# Fitting a nanobody to the acidic face of Immunity protein 50

A lone tyrosine stands out in this site on Immunity protein 50, the only aromatic side chain on a surface rich in aspartate and glutamate. The binder is a 124-residue nanobody. Every structure and outcome here is a computational prediction, and none comes from an assay.

Target sequence: MISHAELVESIFGYWPEFSDGRIEFFSFEQPGIVCLRIFYIDSNIQKAAAVSLRFTGVIDIDLSEVLSENVIDVLSVSSTSPAIVTIEGCYGLCGTFKCTSAEVTSVVPNNSFKADGYAAA

Starting nanobody: EVQLVESGGGLVQPGGSLRLSCAASGRTDGVTRMGWYRQAPGKGRELVAGIGTRGGRTGYADSVKGRFTISRDNAKNTLYLQMNSLRPEDTAVYYCAFRTRSETGGTVTTKYYWGQGTLVTVSS

This is the structural model for those sequences.
């Protein structure tokens, strides 16, 4: 379904829905390439990573509310062919598109993540 | 099938505070985001603050960060917007909106439910 999903799973132990993930990068390139980079934190296991995703064969784009900050509630990729990618934002970007291929292109763990270090105010 | 009623708008001086409430009734399963939008005269509707239903993560427009706080009371099925340090440019009709997602037969359907709006006027 998602190529190289194991790169994400090796960090978190599961494939996340990216709840509370922050979109750091979003692009659309013709003919039908969408890229996302999502900074995701699972505070229960104190793991965080920037996850880059590339979708190809993209059609039927119905995306809206791209803002200066875009925060995910759920990102999911269906098992259908073509796959339906759904982004449900708690703030900013939301909507759907279809793709023929989805892959993890990089995972960059954030080893400097601190639950208390930047709440210093 | 979700009804939203806003309250708490009014006239306030610059620097003042207001708290908006949005009472939800009807079927609220499937709600993925709750948010406050505003529309100033002659301008488009803009998302001011949002809160997700799973993690409680919040997000804010740059123009209101540090001044506005979105929150919810799950027991009362009510969404709040605490607005502090109000400015004349915050004058707008404020709308509560619930975004829902449903899946039927492999088809994903997204729908927004809107309240009627509550006017906030910040007079200099």
């Amino acid at each position: 379904m998602i190529s190289h999903a194991e790169l994400v799973e090796s960090i978190f132990g599961y494939w996340p829905e990216f709840s509370d993930g922050r979109i750091e990068f979003f692009s659309f390139e013709q003919p039908g390439i969408v890229c996302l980079r999502i900074f995701y934190i699972d505070s229960n296991i104190q793991k965080a990573a920037a996850v880059s995703l590339r979708f190809t064969g993209v059609i039927d784009i119905d995306l809206s509310e791209v803002l200066s900050e875009n925060v995910i509630d759920v990102l999911s990729v269906s098992s259908t062919s073509p796959a339906i990618v759904t982004i449900e934002g708690c703030y900013g970007l939301c909507g759907t598109f279809k793709c023929t291929s989805a892959e993890v292109t990089s995972v960059v763990p954030n080893n400097s993540f601190k639950a208390d270090g930047y709440a210093a105010a | 099938e979700v009804q939203l009623v806003e309250s708490g708008g009014g006239l306030v001086q610059p620097g003042g505070s207001l708290r908006l409430s949005c009472a939800a009734s009807g079927r609220t399963d499937g709600v993925t985001r709750m948010g406050w939008y505003r529309q100033a005269p002659g301008k488009g509707r803009e998302l001011v603050a949002g809160i997700g239903t799973r993690g409680g993560r919040t997000g804010y427009a740059d123009s209101v960060k540090g001044r506005f706080t979105i929150s919810r009371d799950n027991a009362k099925n009510t969404l709040y917007l605490q607005m502090n340090s109000l400015r004349p440019e915050d004058t707008a009709v404020y709308y509560c909106a619930f975004r829902t997602r449903s899946e039927t037969g492999g088809t994903v359907t997204t729908k927004y439910y809107w309240g009627q709006g509550t006017l906030v006027t910040v007079s200099s």

Numbering runs sequentially along each chain and follows no antibody scheme. In the starting model, the binder's framework residues L47 and A61 meet that tyrosine, target Y91. Binder R33, R54, K65 and R101 form salt bridges with target E65, E17, E69 and E88, respectively.

Each variant is built on the baseline, the best design so far, and compared with it. Substitutions always refer to the binder.

## The loops around target E88 and Y91

After T32D/G50P, the binder is predicted to show a large loss in affinity relative to the baseline. T32, in CDR1, originally packs against target E88, while G50, in CDR2, grazes target C90 and Y91. The variant has no reliable pose, so its contacts are unknown. Aspartate may repel E88, and proline may distort the backbone, but either could be responsible.

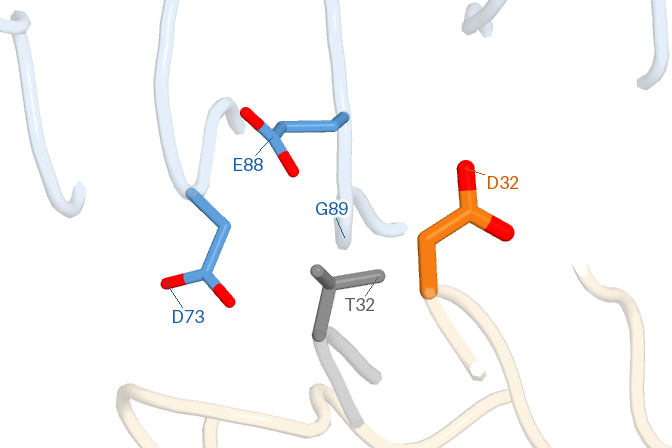
T32D near target D73, E88 and G89, with the old side chain gray, the new one orange and target residues blue. In every panel, a dashed line is a polar contact in that particular model; some don't hold up in repeat predictions, and the text doesn't count them.

R54K/T107S renders the binder neither more nor less potent in the prediction. In CDR2, R54 forms a salt bridge with target E17 and packs on D73 and V74. Lysine gives up the bridge, but packs on V74 and E88 and makes a backbone hydrogen bond to D73, which may compensate. Position 107, in CDR3, has no lasting contact with either side chain. The baseline stays.

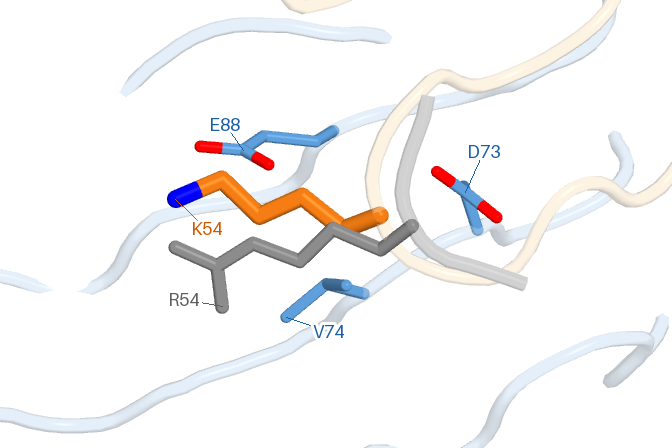
R54K with target D73, V74 and E88.

Relative to the baseline, G59N/Y112E seems to strongly disfavor the modelled complex. G59, in CDR2, only brushes target Y91, and Y112, in CDR3, lies lightly against target E65 and C94. No dependable pose emerges. Asparagine might crowd the tyrosine, or the new glutamate might repel E65, and the pair cannot separate these possibilities.

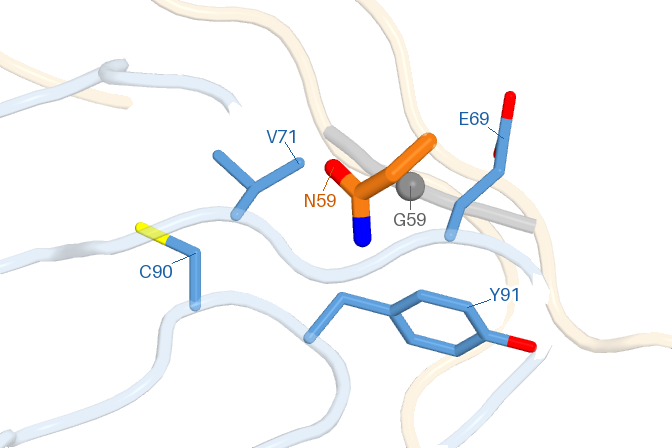
G59N with target E69, V71, C90 and Y91.

The predicted interface for R54N/R101N is likely worse than that of the baseline. The two arginines supply salt bridges to target E17 and E88, and R101, in CDR3, also packs on target T86. The variant's placement is uncertain, but removing two positive charges at once plausibly weakens attraction to an acidic surface.

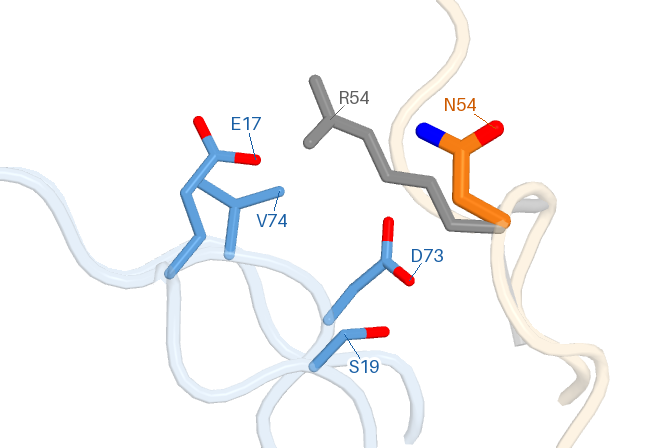
R54N with target E17, S19, D73 and V74.

The binder bearing G50I/R101K is expected to stick to the target far worse than the baseline, and it has no trustworthy pose. Lysine keeps the charge that R101 presents to target E88, whereas isoleucine adds a branched side chain close to target C90 and Y91. Both replacements of G50 accompany large losses, which suggests little room there, although neither is tested alone.

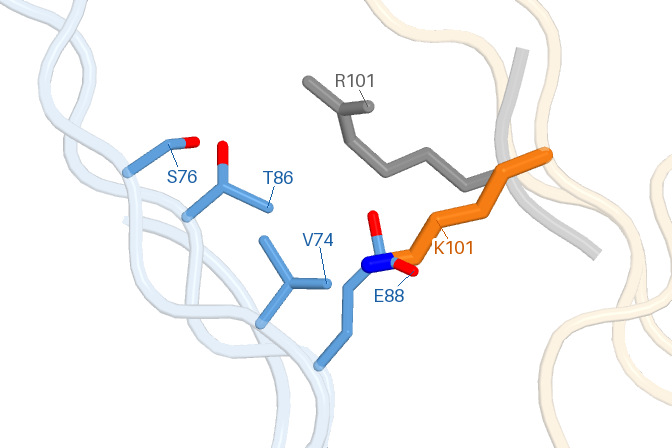
R101K with target V74, S76, T86 and E88.

## CDR2 along target D73, and CDR3 beside E65

It seems that G55R, placed in the baseline, is highly favorable to predicted binding. The CDR2 glycine makes only glancing contact with target S19, D20 and D73. Arginine reaches target E17 for a salt bridge, packs on S19 and V74, and hydrogen-bonds to D73 through the backbone. Binder R57 also gains packing and a backbone bond with D73, and binder T110 gains a hydrogen bond to target D62.

A long, positive side chain suits this spot, since its stem can lie along the surface while its tip meets a carboxylate. G55R is carried forward as the new baseline.

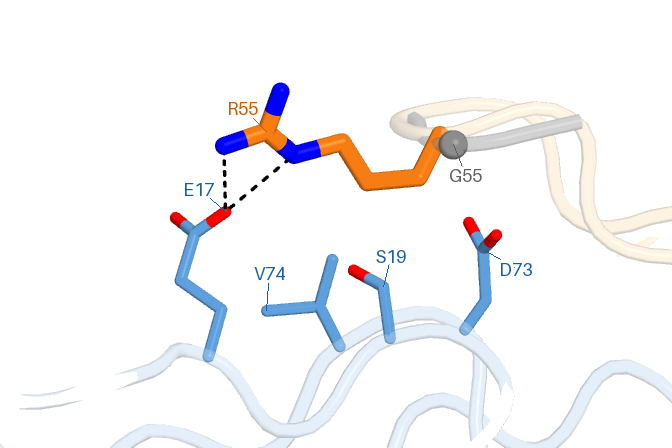
G55R with target E17, S19, D73 and V74.

After R54S/Y112S, the binder is predicted to show about the same affinity as the baseline. By now R54 bridges both target E17 and E88. Serine loses those bridges and the packing on V74, but keeps the backbone bond to D73 and hydrogen-bonds to E88. S112 gives up the tyrosine's hydrogen bond and packing with target E65. Neither large side chain appears essential, but the variant is not adopted.

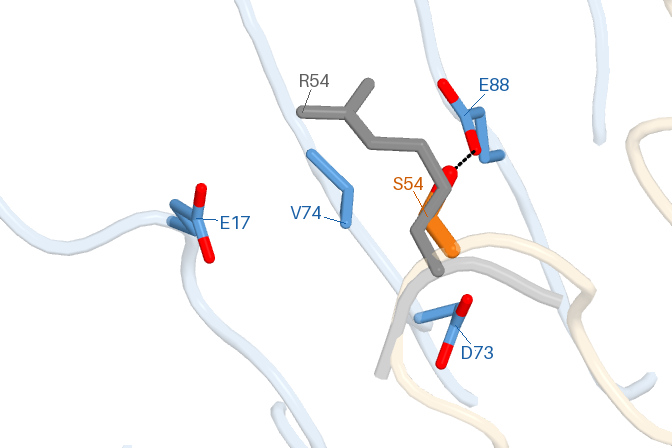
R54S with target E17, D73, V74 and E88.

R54L/R55T renders the binder much less potent in the prediction. Leucine still packs on target V74 and E88, and threonine hydrogen-bonds to target S19 and D73, but neither can form a salt bridge. Binder G56 and R57 also lose their backbone bonds to D73, and new contacts from binder T32, T53 and R101 do not make up the difference. Losing both charges while loosening the loop is a plausible cause.

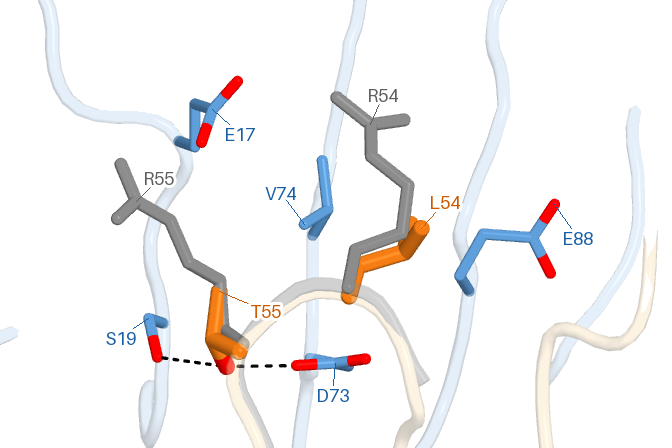
R54L/R55T with target E17, S19, D73, V74 and E88.

Relative to the baseline, Y112T seems to leave predicted complex formation unaffected. Threonine makes no persistent contact where tyrosine packs on and hydrogen-bonds to target E65, and binder R54 loses its bridge to target E17. These contacts apparently contribute little, perhaps because other binder residues already engage both glutamates. The baseline is unchanged.

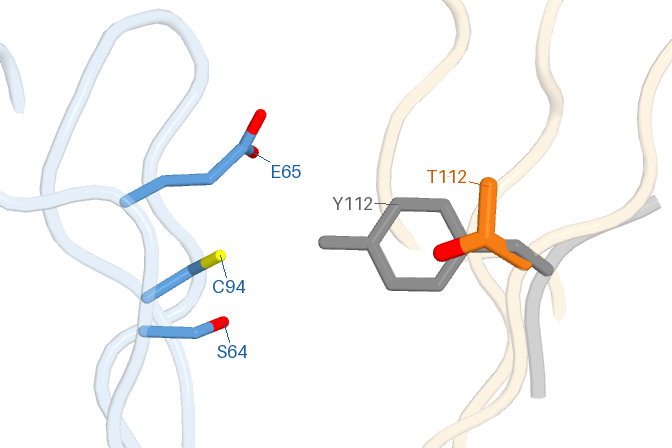
Y112T with target S64, E65 and C94.

The predicted interface for T32N/T53Y is likely on a par with the baseline's. N32 only skims target E88, where threonine packs, and CDR2 position 53 stays at the fringe of target D73 despite its new ring. Binder R54 loses its bridge to target E17, and binder G106 its backbone bond to target K98. The added bulk finds no new partner, and the pair is set aside.

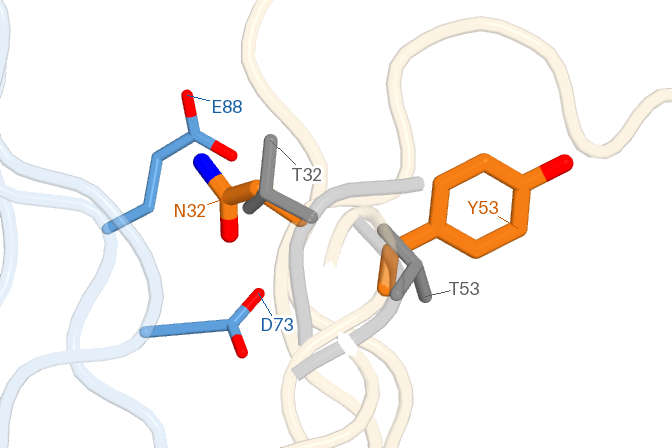
T32N/T53Y with target D73 and E88.

## Target T96 and the neighboring strands

The binder bearing R101I/Y112T is expected to stick to the target better than the baseline. R101 packs on target T86 and bridges E88, whereas isoleucine packs on target T96. T112 again lets go of target E65, with which binder R99 now forms a salt bridge, and R54 again loses its bridge to target E17.

Because Y112T alone is neutral, the gain probably comes from R101I, though it may depend on the pairing. A branched hydrocarbon could suit the methyl group of T96 and cost less to bury than a charge. Both substitutions join G55R in the baseline.

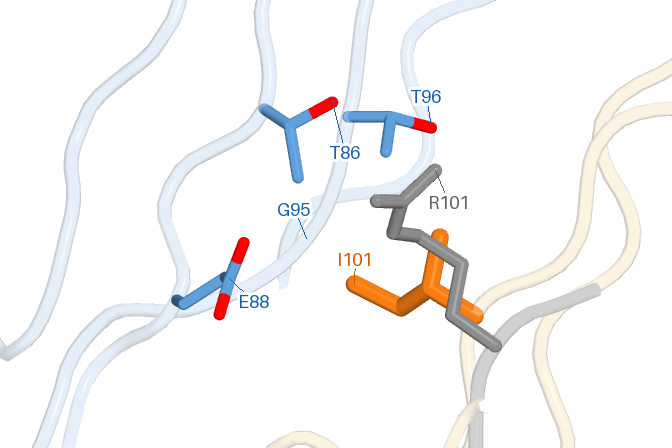
R101I with target T86, E88, G95 and T96.

It seems that R57S/E103T, placed in the baseline, is inconsequential for predicted binding. R57, in CDR2, packs on target S19, D20 and D73 without a salt bridge. Serine hydrogen-bonds to all three and keeps the backbone bond to D73, so a small polar group appears sufficient. CDR3 position 103 just grazes target I84 before and after. Binder T53 gains a backbone bond to D73, while R99 loses its bridge to target E65. Neither substitution is kept.

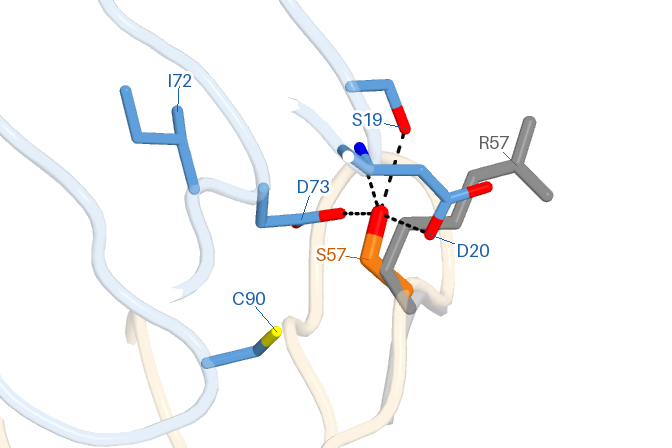
R57S with target S19, D20, I72, D73 and C90.

## Around target E65 and D73

After R33E, the binder is predicted to show a steep loss in affinity. This CDR1 arginine bridges target E65, packs on C90 and hydrogen-bonds to the backbone of G92. Glutamate loses all three contacts, instead packing on target G89 and C94 and bonding to the G89 backbone. Extra contacts from binder R55 and R57 do not rescue it. The likely reason is that a negative charge replaces a well-connected positive one between target carboxylates.

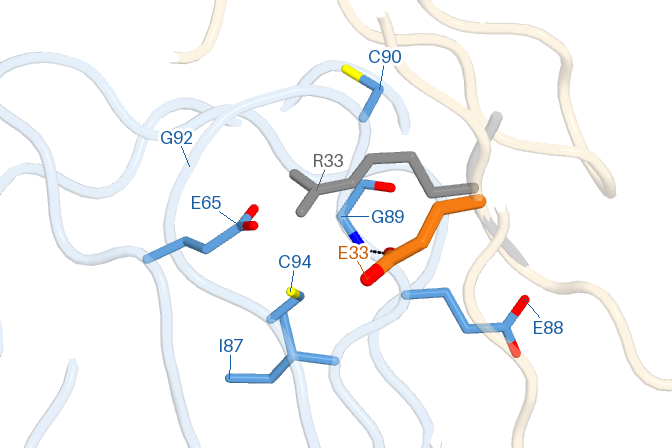
R33E with target E65, E88, G89, C90, G92 and C94.

R54F renders the binder far less potent in the prediction. Phenylalanine keeps the backbone bond to target D73 and packs on E17 and V74, but loses the arginine's bridge to E88. Farther away, binder L47 loses its contacts with target L67 and Y91. Since serine is tolerated at position 54, lost charge alone is an unlikely explanation. A rigid, nonpolar ring among carboxylates may shift the whole binder.

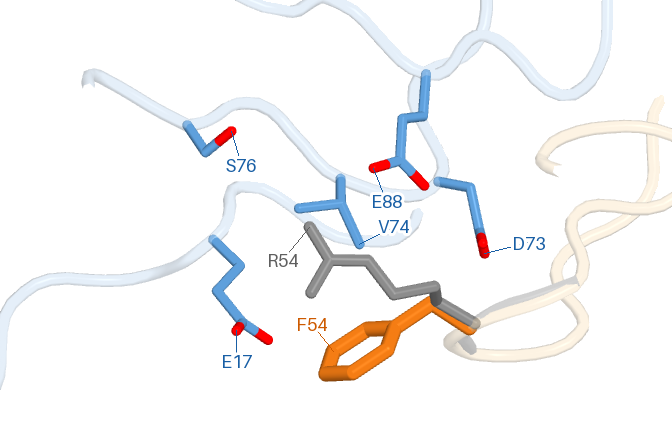
R54F with target E17, D73, V74, S76 and E88.

Relative to the baseline, G56Y seems to leave the modelled complex about as favorable. This CDR2 position bonds to target D73 through the backbone with either residue, and binder T53 gains a similar bond. The ring finds no contact of its own, which may explain the lack of change. Glycine stays.

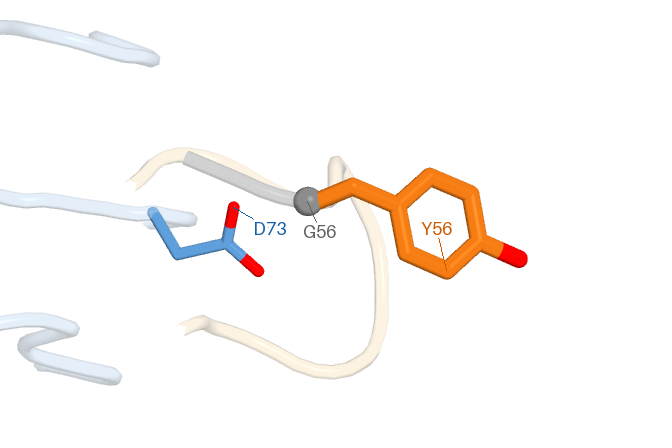
G56Y with target D73.

The predicted interface for R99I is likely equal to that of the baseline. In CDR3, R99 hydrogen-bonds to target S64, bridges E65 and packs on C94, while isoleucine keeps only a faint touch on C94. The contacts do not explain why this costs so little, though binder R33 and Y37 may satisfy E65 well enough. The arginine is retained.

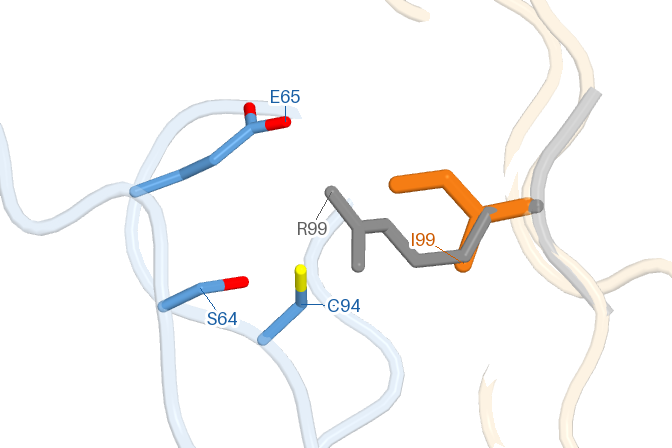
R99I with target S64, E65 and C94.

## What the target asks of a binder

The best design overall is G55R/R101I/Y112T. It has a confidently modelled interface and is predicted to bind far better than the starting nanobody.

Final sequence: EVQLVESGGGLVQPGGSLRLSCAASGRTDGVTRMGWYRQAPGKGRELVAGIGTRRGRTGYADSVKGRFTISRDNAKNTLYLQMNSLRPEDTAVYYCAFRTISETGGTVTTKTYWGQGTLVTVSS

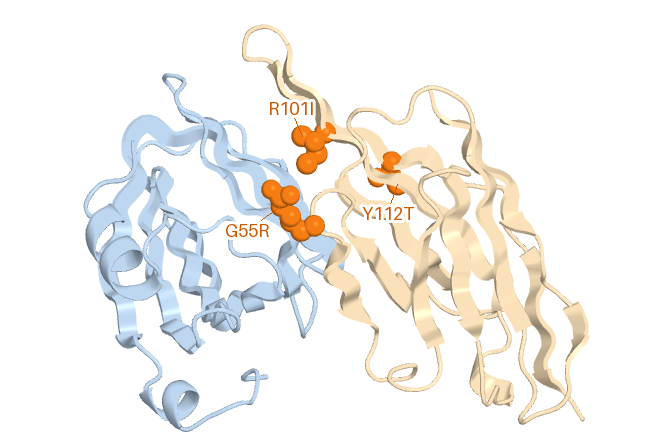
The whole final complex, with the target pale blue, the binder pale orange and side chains that differ from the start as orange spheres.

The predictions favor positive charge at particular binder positions: arginine at 33, facing target E65, and at 55, reaching target E17. They also favor a CDR2 whose residues 54 to 57 hold target D73 through backbone hydrogen bonds, and probably a branched hydrophobic side chain at 101 against target T96. Binder L47 and A61 on target Y91, and Y37 on target E65, persist from the start but are never varied.

Some salt bridges appear dispensable. Position 99 accepts isoleucine, and in paired variants position 54 accepts lysine or serine. Positions 56, 57 and 112 also tolerate a change of side chain, with no predicted gain of their own.

The clearest things to avoid are glutamate at 33 and phenylalanine at 54. With less certainty, because the substitutions come in pairs, the predictions also disfavor acids at 32 or 112, replacing the glycines at 50 or 59, and removing the positive charge from 54 together with that at 55 or 101.